Scientist: The surface this minibinder covers is mostly helical, with hydrophobic patches bordered by polar and charged loops. It belongs to ATP synthase subunit delta from Bacillota.

The target sequence is MRNASVAKRYGLALFTIAKEQQLIQEIENELRVVKEVFSQNKELTTLLQSPKLSLAKKKEFLKNVFTDISTNVLNTLFLLTDKQRIDQTTAVVDSYIAYANEDRGVAEATVYSVRELSTEELSTISQTFASKIGKQSLNIENVVDDSILGGVKVRIGNTIYDGSLTRKLVRIKKDIMLRRS

The starting binder, 74 residues long, is MSPEELVERANERVREAIREILRELARATGLDEDVVLKFLIDERERYRAARDLIDDADDTIDDIIEAIRGEYSQ

Here is the predicted structure of the unmutated complex.
């Protein structure tokens, strides 16, 4: 099975073009819009994968929907549609973003907190954890999670850095036990 | 324009374009729009299952780059 490999090939191909044209961020911004539109409209993939619509009709559809994206992104969507891989659009976008992040030293992160964090608080978290993992910065999505008893939980890829109050209480207990031993 | 506004505008265009396509297909077939949509959904599921059984093109990264640029040989 080569589906993940296919998404990586398309993502890398688009990233290669974007880097050569010095449009990495601009194309990333467009791809984030494309990803969100596909995520919010299940019928879009259904129509684009239907054999009842000609390829010309599907291209016209895409052109009418995405009026504010570059030719590079639009042609990528045309190619995915022509190759019957439009259902992998989200994976292609994610792959492109991963290449772009590696190129500029950025890691994607989710920060869970009991309340919405300020810009300054998020900047501090970014600097602290980016340095910890050898990156320049984090691109943070702040998610409010009422179950956190204070502090924050930072997820980067598959790694979780748990600074919540619950985790602090466990750490304090261990420190007390070590001192008594 | 903010990214959120761009998404909302695209969403409106998606919904309008879907309605137009369903209306065109319903007119062409003589079927109701809801029936046409159900046929498209059912056909897609069968088509996807058949496609997953077939090993589709192993395009190289260079082939994909040429296609995106519009410079492929055919």
């Amino acid at each position: 099975m080569r589906n993940a490999s296919v998404a990586k090939r398309y993502g890398l191909a688009l990233f290669t073009i974007a880097k050569e044209q010095q449009l990495i961020q601009e194309i990333e911004n467009e791809l984030r819009v494309v990803k969100e539109v596909f995520s919010q409209n299940k019928e879009l993939t259904t129509l684009l994968q239907s054999p009842k619509l000609s390829l010309a009709k599907k291209k016209e559809f895409l052109k009418n929907v995405f009026t504010d994206i570059s030719t590079n992104v639009l042609n990528t969507l045309f190619l995915l549609t022509d190759k019957q891989r439009i259902d992998q659009t989200t994976a292609v976008v994610d792959s492109y973003i991963a290449y772009a992040n590696e190129d500029r030293g950025v890691a994607e992160a989710t920060v869970y907190s009991v309340r919405e964090l300020s810009t300054e608080e998020l900047s501090t978290i970014s600097q602290t954890f980016a340095s910890k993992i050898g990156k320049q910065s984090l691109n943070i999505e702040n998610v409010v999670d009422d179950s956190i008893l204070g502090g924050v939980k930072v997820r980067i890829g598959n790694t979780i850095y748990d600074g919540s109050l619950t985790r602090k209480l466990v750490r304090i207990k261990k420190d007390i036990m070590l001192r008594r031993s | 324009m903010s990214p959120e506004e761009l998404v909302e505008r695209a969403n409106e265009r998606v919904r309008e374009a879907i309605r137009e396509i369903l209306r065109e297909l319903a007119r062409a077939t003589g079927l109701d729009e809801d029936v046409v949509l159900k046929f498209l959904i059912d056909e897609r599921e069968r088509y996807r299952a058949a496609r997953d059984l077939i090993d589709d093109a192993d395009d190289t990264i260079d082939d994909i780059i040429e296609a995106i640029r519009g410079e492929y040989s055919q």

Colleague: Every structure and binding effect here is computed, not measured. Binder helix 1 lies across target V37, L47 and F61, helix 2 reaches target P51 and Q84, and helix 3 covers target A13, I17 and L79.

Scientist: What does E43W+R48H do in the binder's second helix?

Colleague: It is predicted to impair binding. The tryptophan spreads from target P51 onto Q49 and S50, while the histidine replaces a salt bridge to target D87 with a hydrogen bond. The extra surface may not repay the lost charge pairing.

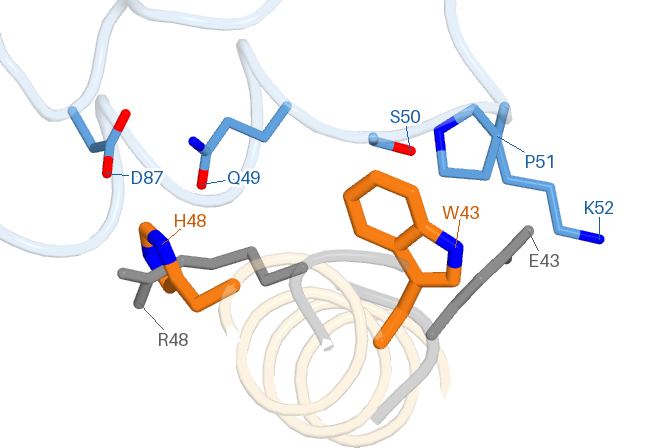
Binder E43W+R48H near target Q49, S50, P51 and D87, with old side chains gray, new ones orange and target residues blue. These views use one predicted model apiece and draw its polar contacts as dashes; the text goes by what most predictions agree on, which may be fewer bonds.

Scientist: And L37G+R51L, in the same helix?

Colleague: The predicted effect is negative. Leucine still touches target Q84, but lacks arginine's hydrogen bond to that backbone and its salt bridge to target D87. Glycine removes a marginal contact with target E43 and may loosen the helix.

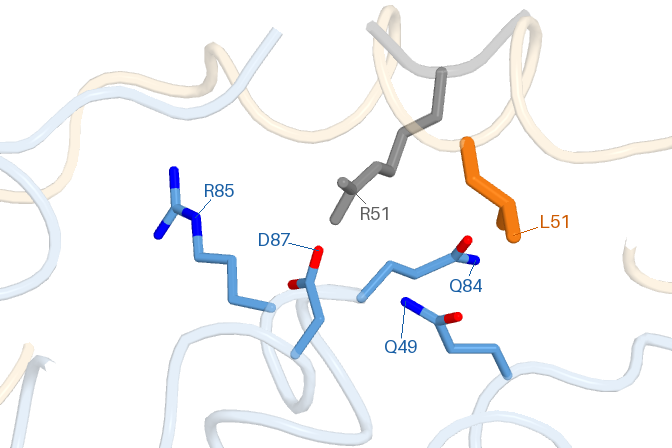
Binder R51L near target Q84 and D87.

Scientist: What about I21D+L40E+Y47H?

Colleague: That variant is predicted to bind far more weakly, and cannot be placed reliably. Originally, binder I21 rests against target L47, L53 and F61, binder L40 grazes the region around target S50, and binder Y47 hydrogen-bonds to target Q84. Putting aspartate into a hydrophobic patch is a plausible cause, though any of the three could contribute.

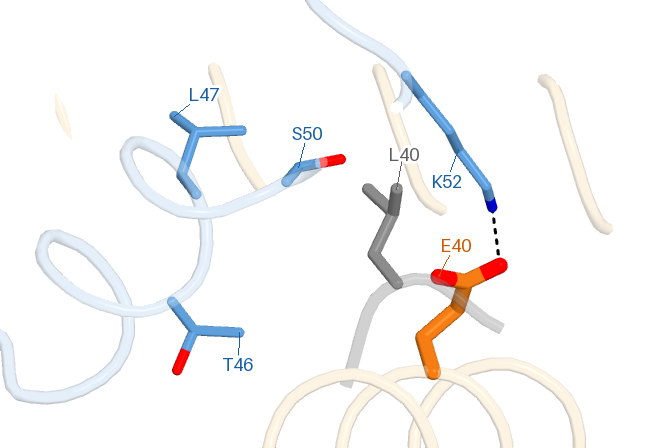
Binder L40E near target T46, L47, S50 and K52.

Scientist: How does D58S+I61L+I64V fare?

Colleague: Predicted binding is about unchanged. Both helix 3 replacements stay hydrophobic and keep their partners among target R9, Y10, L12 and A13. The loop serine gives up only a faint contact with target R9. The starting binder remains the best design so far.

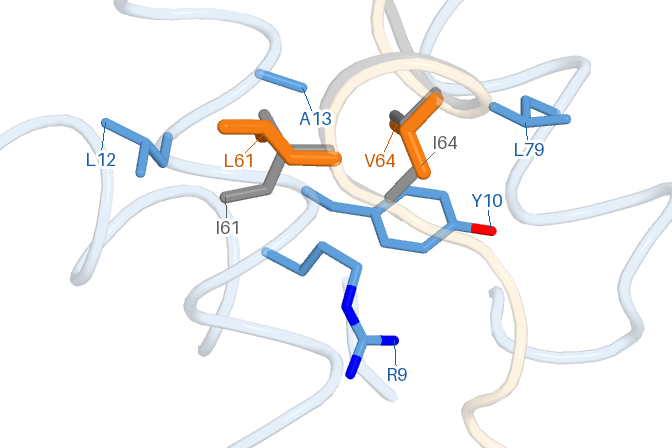
Binder I61L+I64V near target R9, Y10, L12 and A13.

Scientist: What happens with E43I+Y47F?

Colleague: It is predicted to impair binding severely, leaving no trustworthy complex to inspect. Phenylalanine lacks the hydroxyl that presumably bonds to target Q84, and isoleucine removes a charge beside target P51. Helix 2 may need polar groups facing these loops.

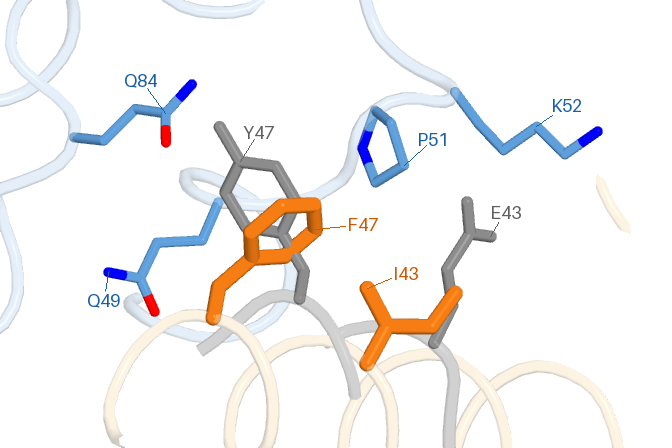
Binder E43I+Y47F near target P51, K52 and Q84.

Scientist: And V14L+E24L, in helix 1?

Colleague: The predicted effect is strongly negative, and the binder's placement is uncertain. Binder V14 sits against target N41 and V65, where leucine might be too large. Binder E24 lies near target K57, so replacing it could also remove an electrostatic attraction.

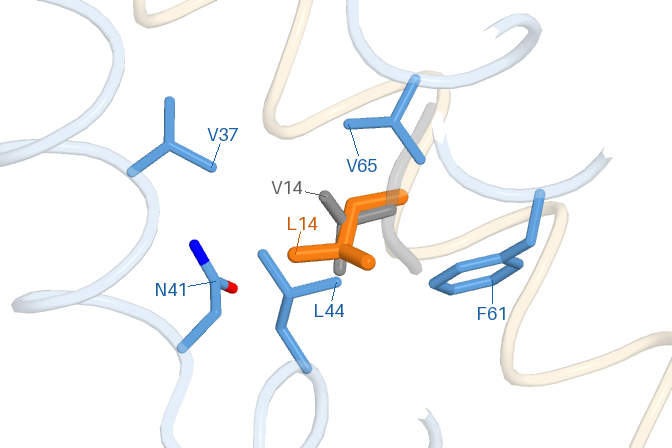
Binder V14L near target V37, N41, L44 and V65.

Scientist: What does P3Q+I18E give?

Colleague: Essentially no change in predicted binding. Glutamine only brushes target R32 and V33. Glutamate loses contact with target E43 but still lies against target L47 and F61, perhaps using the nonpolar stem of its side chain.

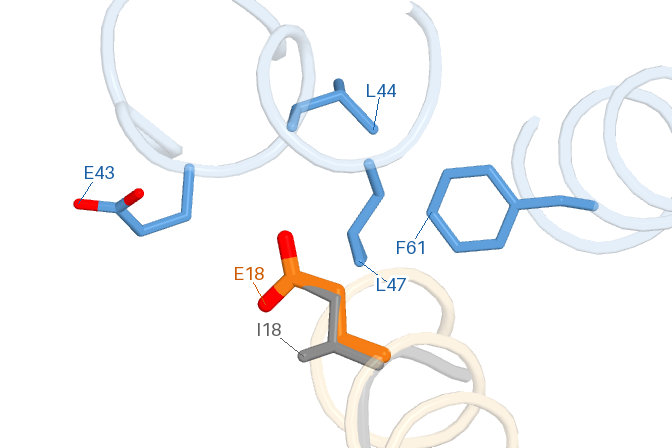
Binder I18E near target E43, L47 and F61.

Scientist: How about V14I+I18L?

Colleague: This one is predicted to bind more weakly. Isoleucine keeps valine's partners, but leucine loses target L47 and F61, retaining only target E43. Binder Y47 also loses its hydrogen bond to target Q84. Side-chain shape may matter more here than hydrophobicity alone.

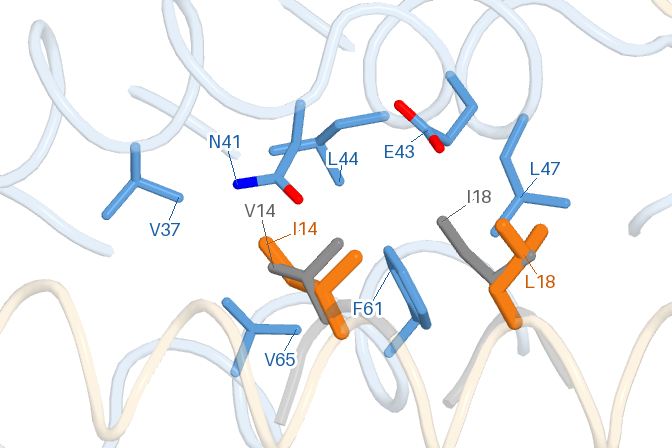
Binder V14I+I18L near target N41, E43, L47, F61 and V65.

Scientist: And R15F+R69A?

Colleague: The pair is predicted to impair binding greatly, with no dependable bound arrangement. Alanine cannot make the salt bridge from helix 3 to target E20, while phenylalanine replaces a helix 1 arginine that only skims target N41. The lost bridge is a reasonable suspect, but is not tested alone.

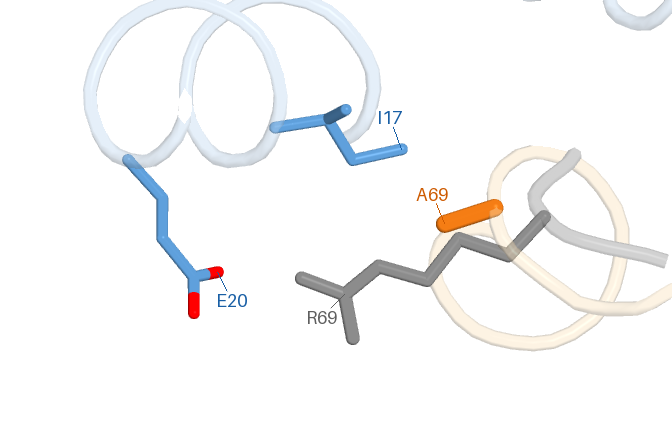
Binder R69A near target I17 and E20.

Scientist: What comes of V14T+I64V?

Colleague: It is predicted to improve binding and becomes the best design so far. Threonine, similar to valine in size, keeps target N41 and V65 and adds L44; its hydroxyl may suit this partly polar site. Binder V64 keeps target Y10 and A13 but leaves R9. Binder D59 trades its salt bridge with target K83 for one with target R9, and hydrogen-bonds to target Y10. Either substitution could be responsible, and both carry forward.

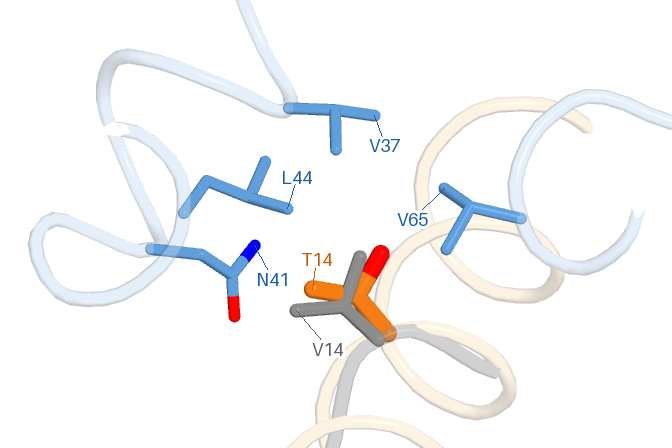
Binder V14T near target V37, N41, L44 and V65.

Scientist: On that background, what does R51K+V64L do?

Colleague: Its predicted effect is negative. Lysine keeps the hydrogen bond to target Q84's backbone but not the salt bridge to target D87. Leucine reaches target R9, while binder D59 loses its new bonds to target R9 and Y10. The larger side chain may disturb that network.

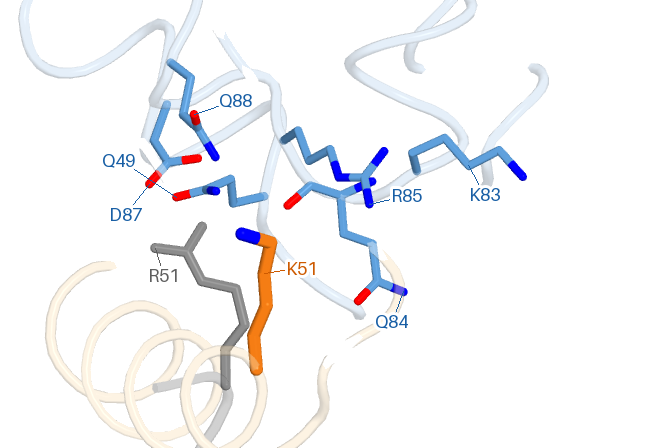
Binder R51K near target Q84 and D87.

Scientist: What about V7A+D52A?

Colleague: This variant is predicted to bind more tightly, so both substitutions stay. Binder A7 still touches target V33 and E36, and binder N11 and T14 now reach target V37, suggesting that helix 1 settles closer. Binder position 52 has no stable target contact before or after. Binder R51 loses its bonds to target Q84 and D87, so those appear dispensable here.

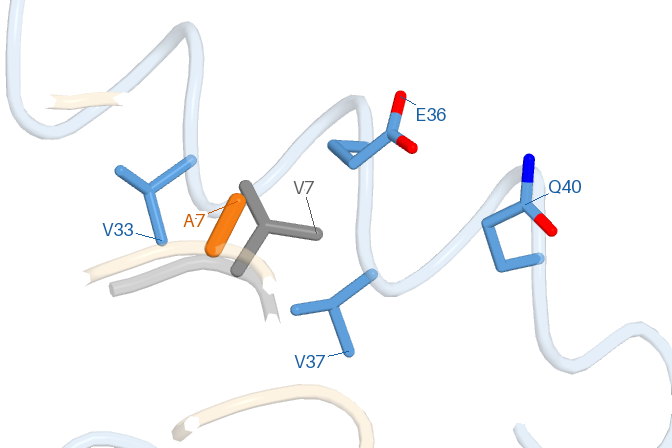
Binder V7A near target V33, E36, V37 and Q40.

Scientist: And I18V+E71A?

Colleague: It is predicted to impair binding. Valine keeps target L47 and F61 but loses E43, and binder position 71 still only grazes target N75. Glutamate at binder position 18 has the same partners in a neutral variant, so the contacts do not explain this result.

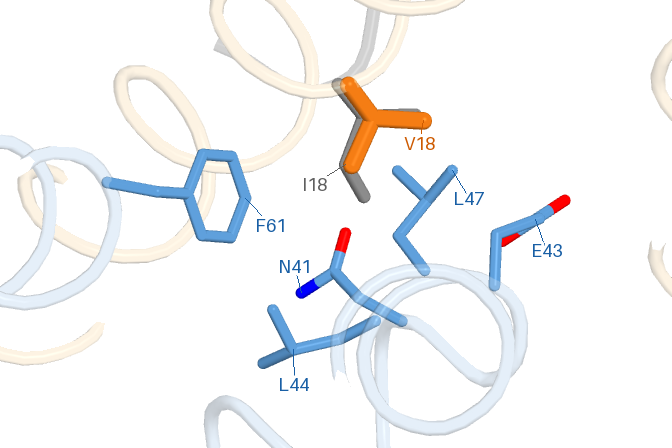
Binder I18V near target E43, L47 and F61.

Scientist: How does L37R+L40N+A57L compare?

Colleague: The predicted effect is strongly negative. Arginine gains a salt bridge to target E43 and asparagine a hydrogen bond to target S50, but binder E43 loses its bridge to target K52, and binder R44 its bond to target Q49. The loop leucine also loses light contacts with target R2 and R9. New polar contacts may come at the expense of existing ones.

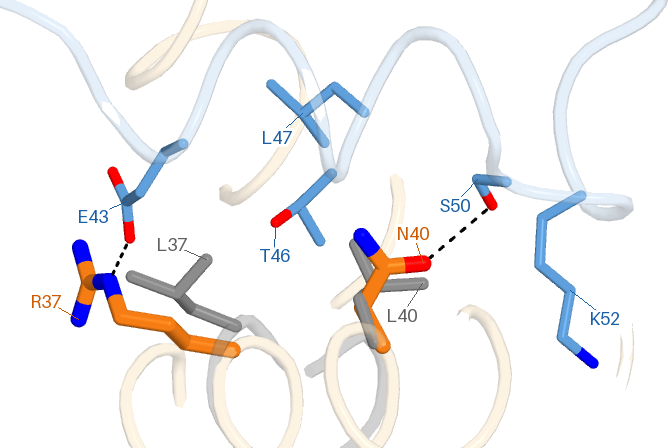
Binder L37R+L40N near target E43, S50 and K52.

Scientist: What happens with I41E+A57G+D58N?

Colleague: Together they are predicted to improve binding, and all carry forward. The contacts offer no explanation: binder position 41 still brushes target T46, and the two loop residues still skim the patch of target R2, R9 and R85. Glycine and asparagine can adopt unusual backbone angles, which might ease the turn into helix 3.

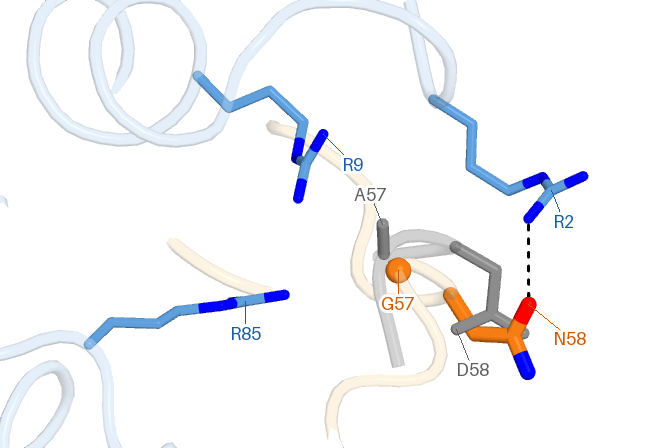
Binder A57G+D58N near target R2, R9 and R85.

Scientist: And T14A+A67M?

Colleague: Predicted binding stays about level, so neither is kept. Alanine loses target V37 and L44, while binder I18 picks up target N41 and L44, possibly compensating. In helix 3, methionine touches target L79 just as the original alanine does.

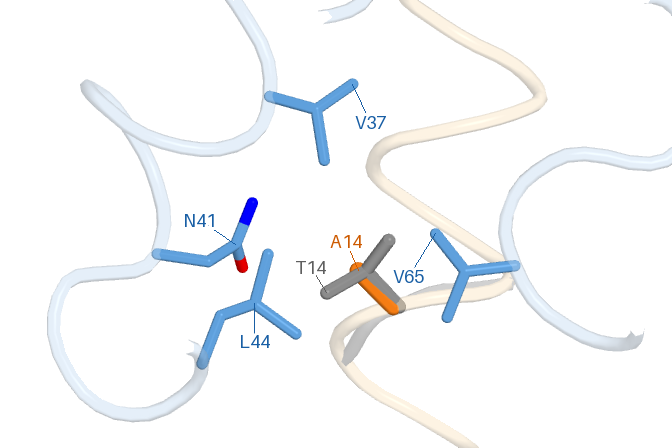
Binder T14A near target V37, N41, L44 and V65.

Scientist: Which design is best overall?

Colleague: The one carrying V7A+V14T+I41E+D52A+A57G+D58N+I64V. It is predicted to bind far more tightly than the start, with a confidently modelled interface.

Its sequence is MSPEELAERANERTREAIREILRELARATGLDEDVVLKFLEDERERYRAARALIDDGNDTIDDVIEAIRGEYSQ

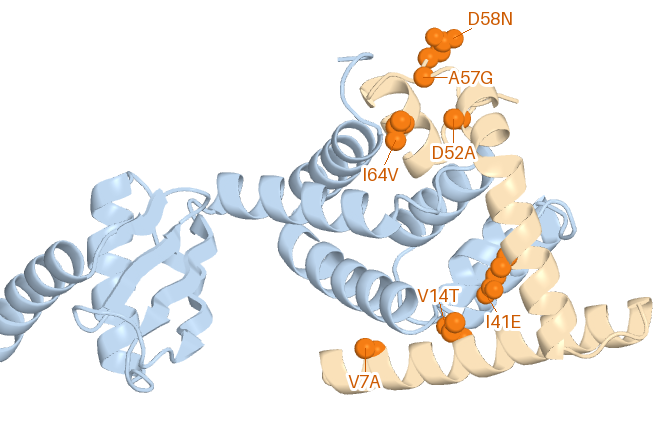
The final complex, with the target pale blue, the binder pale orange and side chains that differ from the start as orange spheres.

Scientist: So what does this target want from a binder?

Colleague: The predictions favor two largely hydrophobic contact strips with polar support, though grouped substitutions leave individual preferences tentative. On helix 1, that means small residues at binder positions 7 and 14, near target E36 and V37, and isoleucines at 18 and 21 over target F61. On helix 3, binder I61, V64, I65 and I68 supply branched side chains around target A13 and I17.

Around these, the predictions favor complementary charges: binder E24 with target K57, binder E43 with target K52, binder D59 with target R9 and R85, and binder R69 with target E20. Glycine and asparagine appear to suit binder loop positions 57 and 58.

On the binder, they disfavor variants that enlarge position 14, put a charge at 21, replace the leucines at 37 and 40, or strip the polar groups from 43, 47 and 69.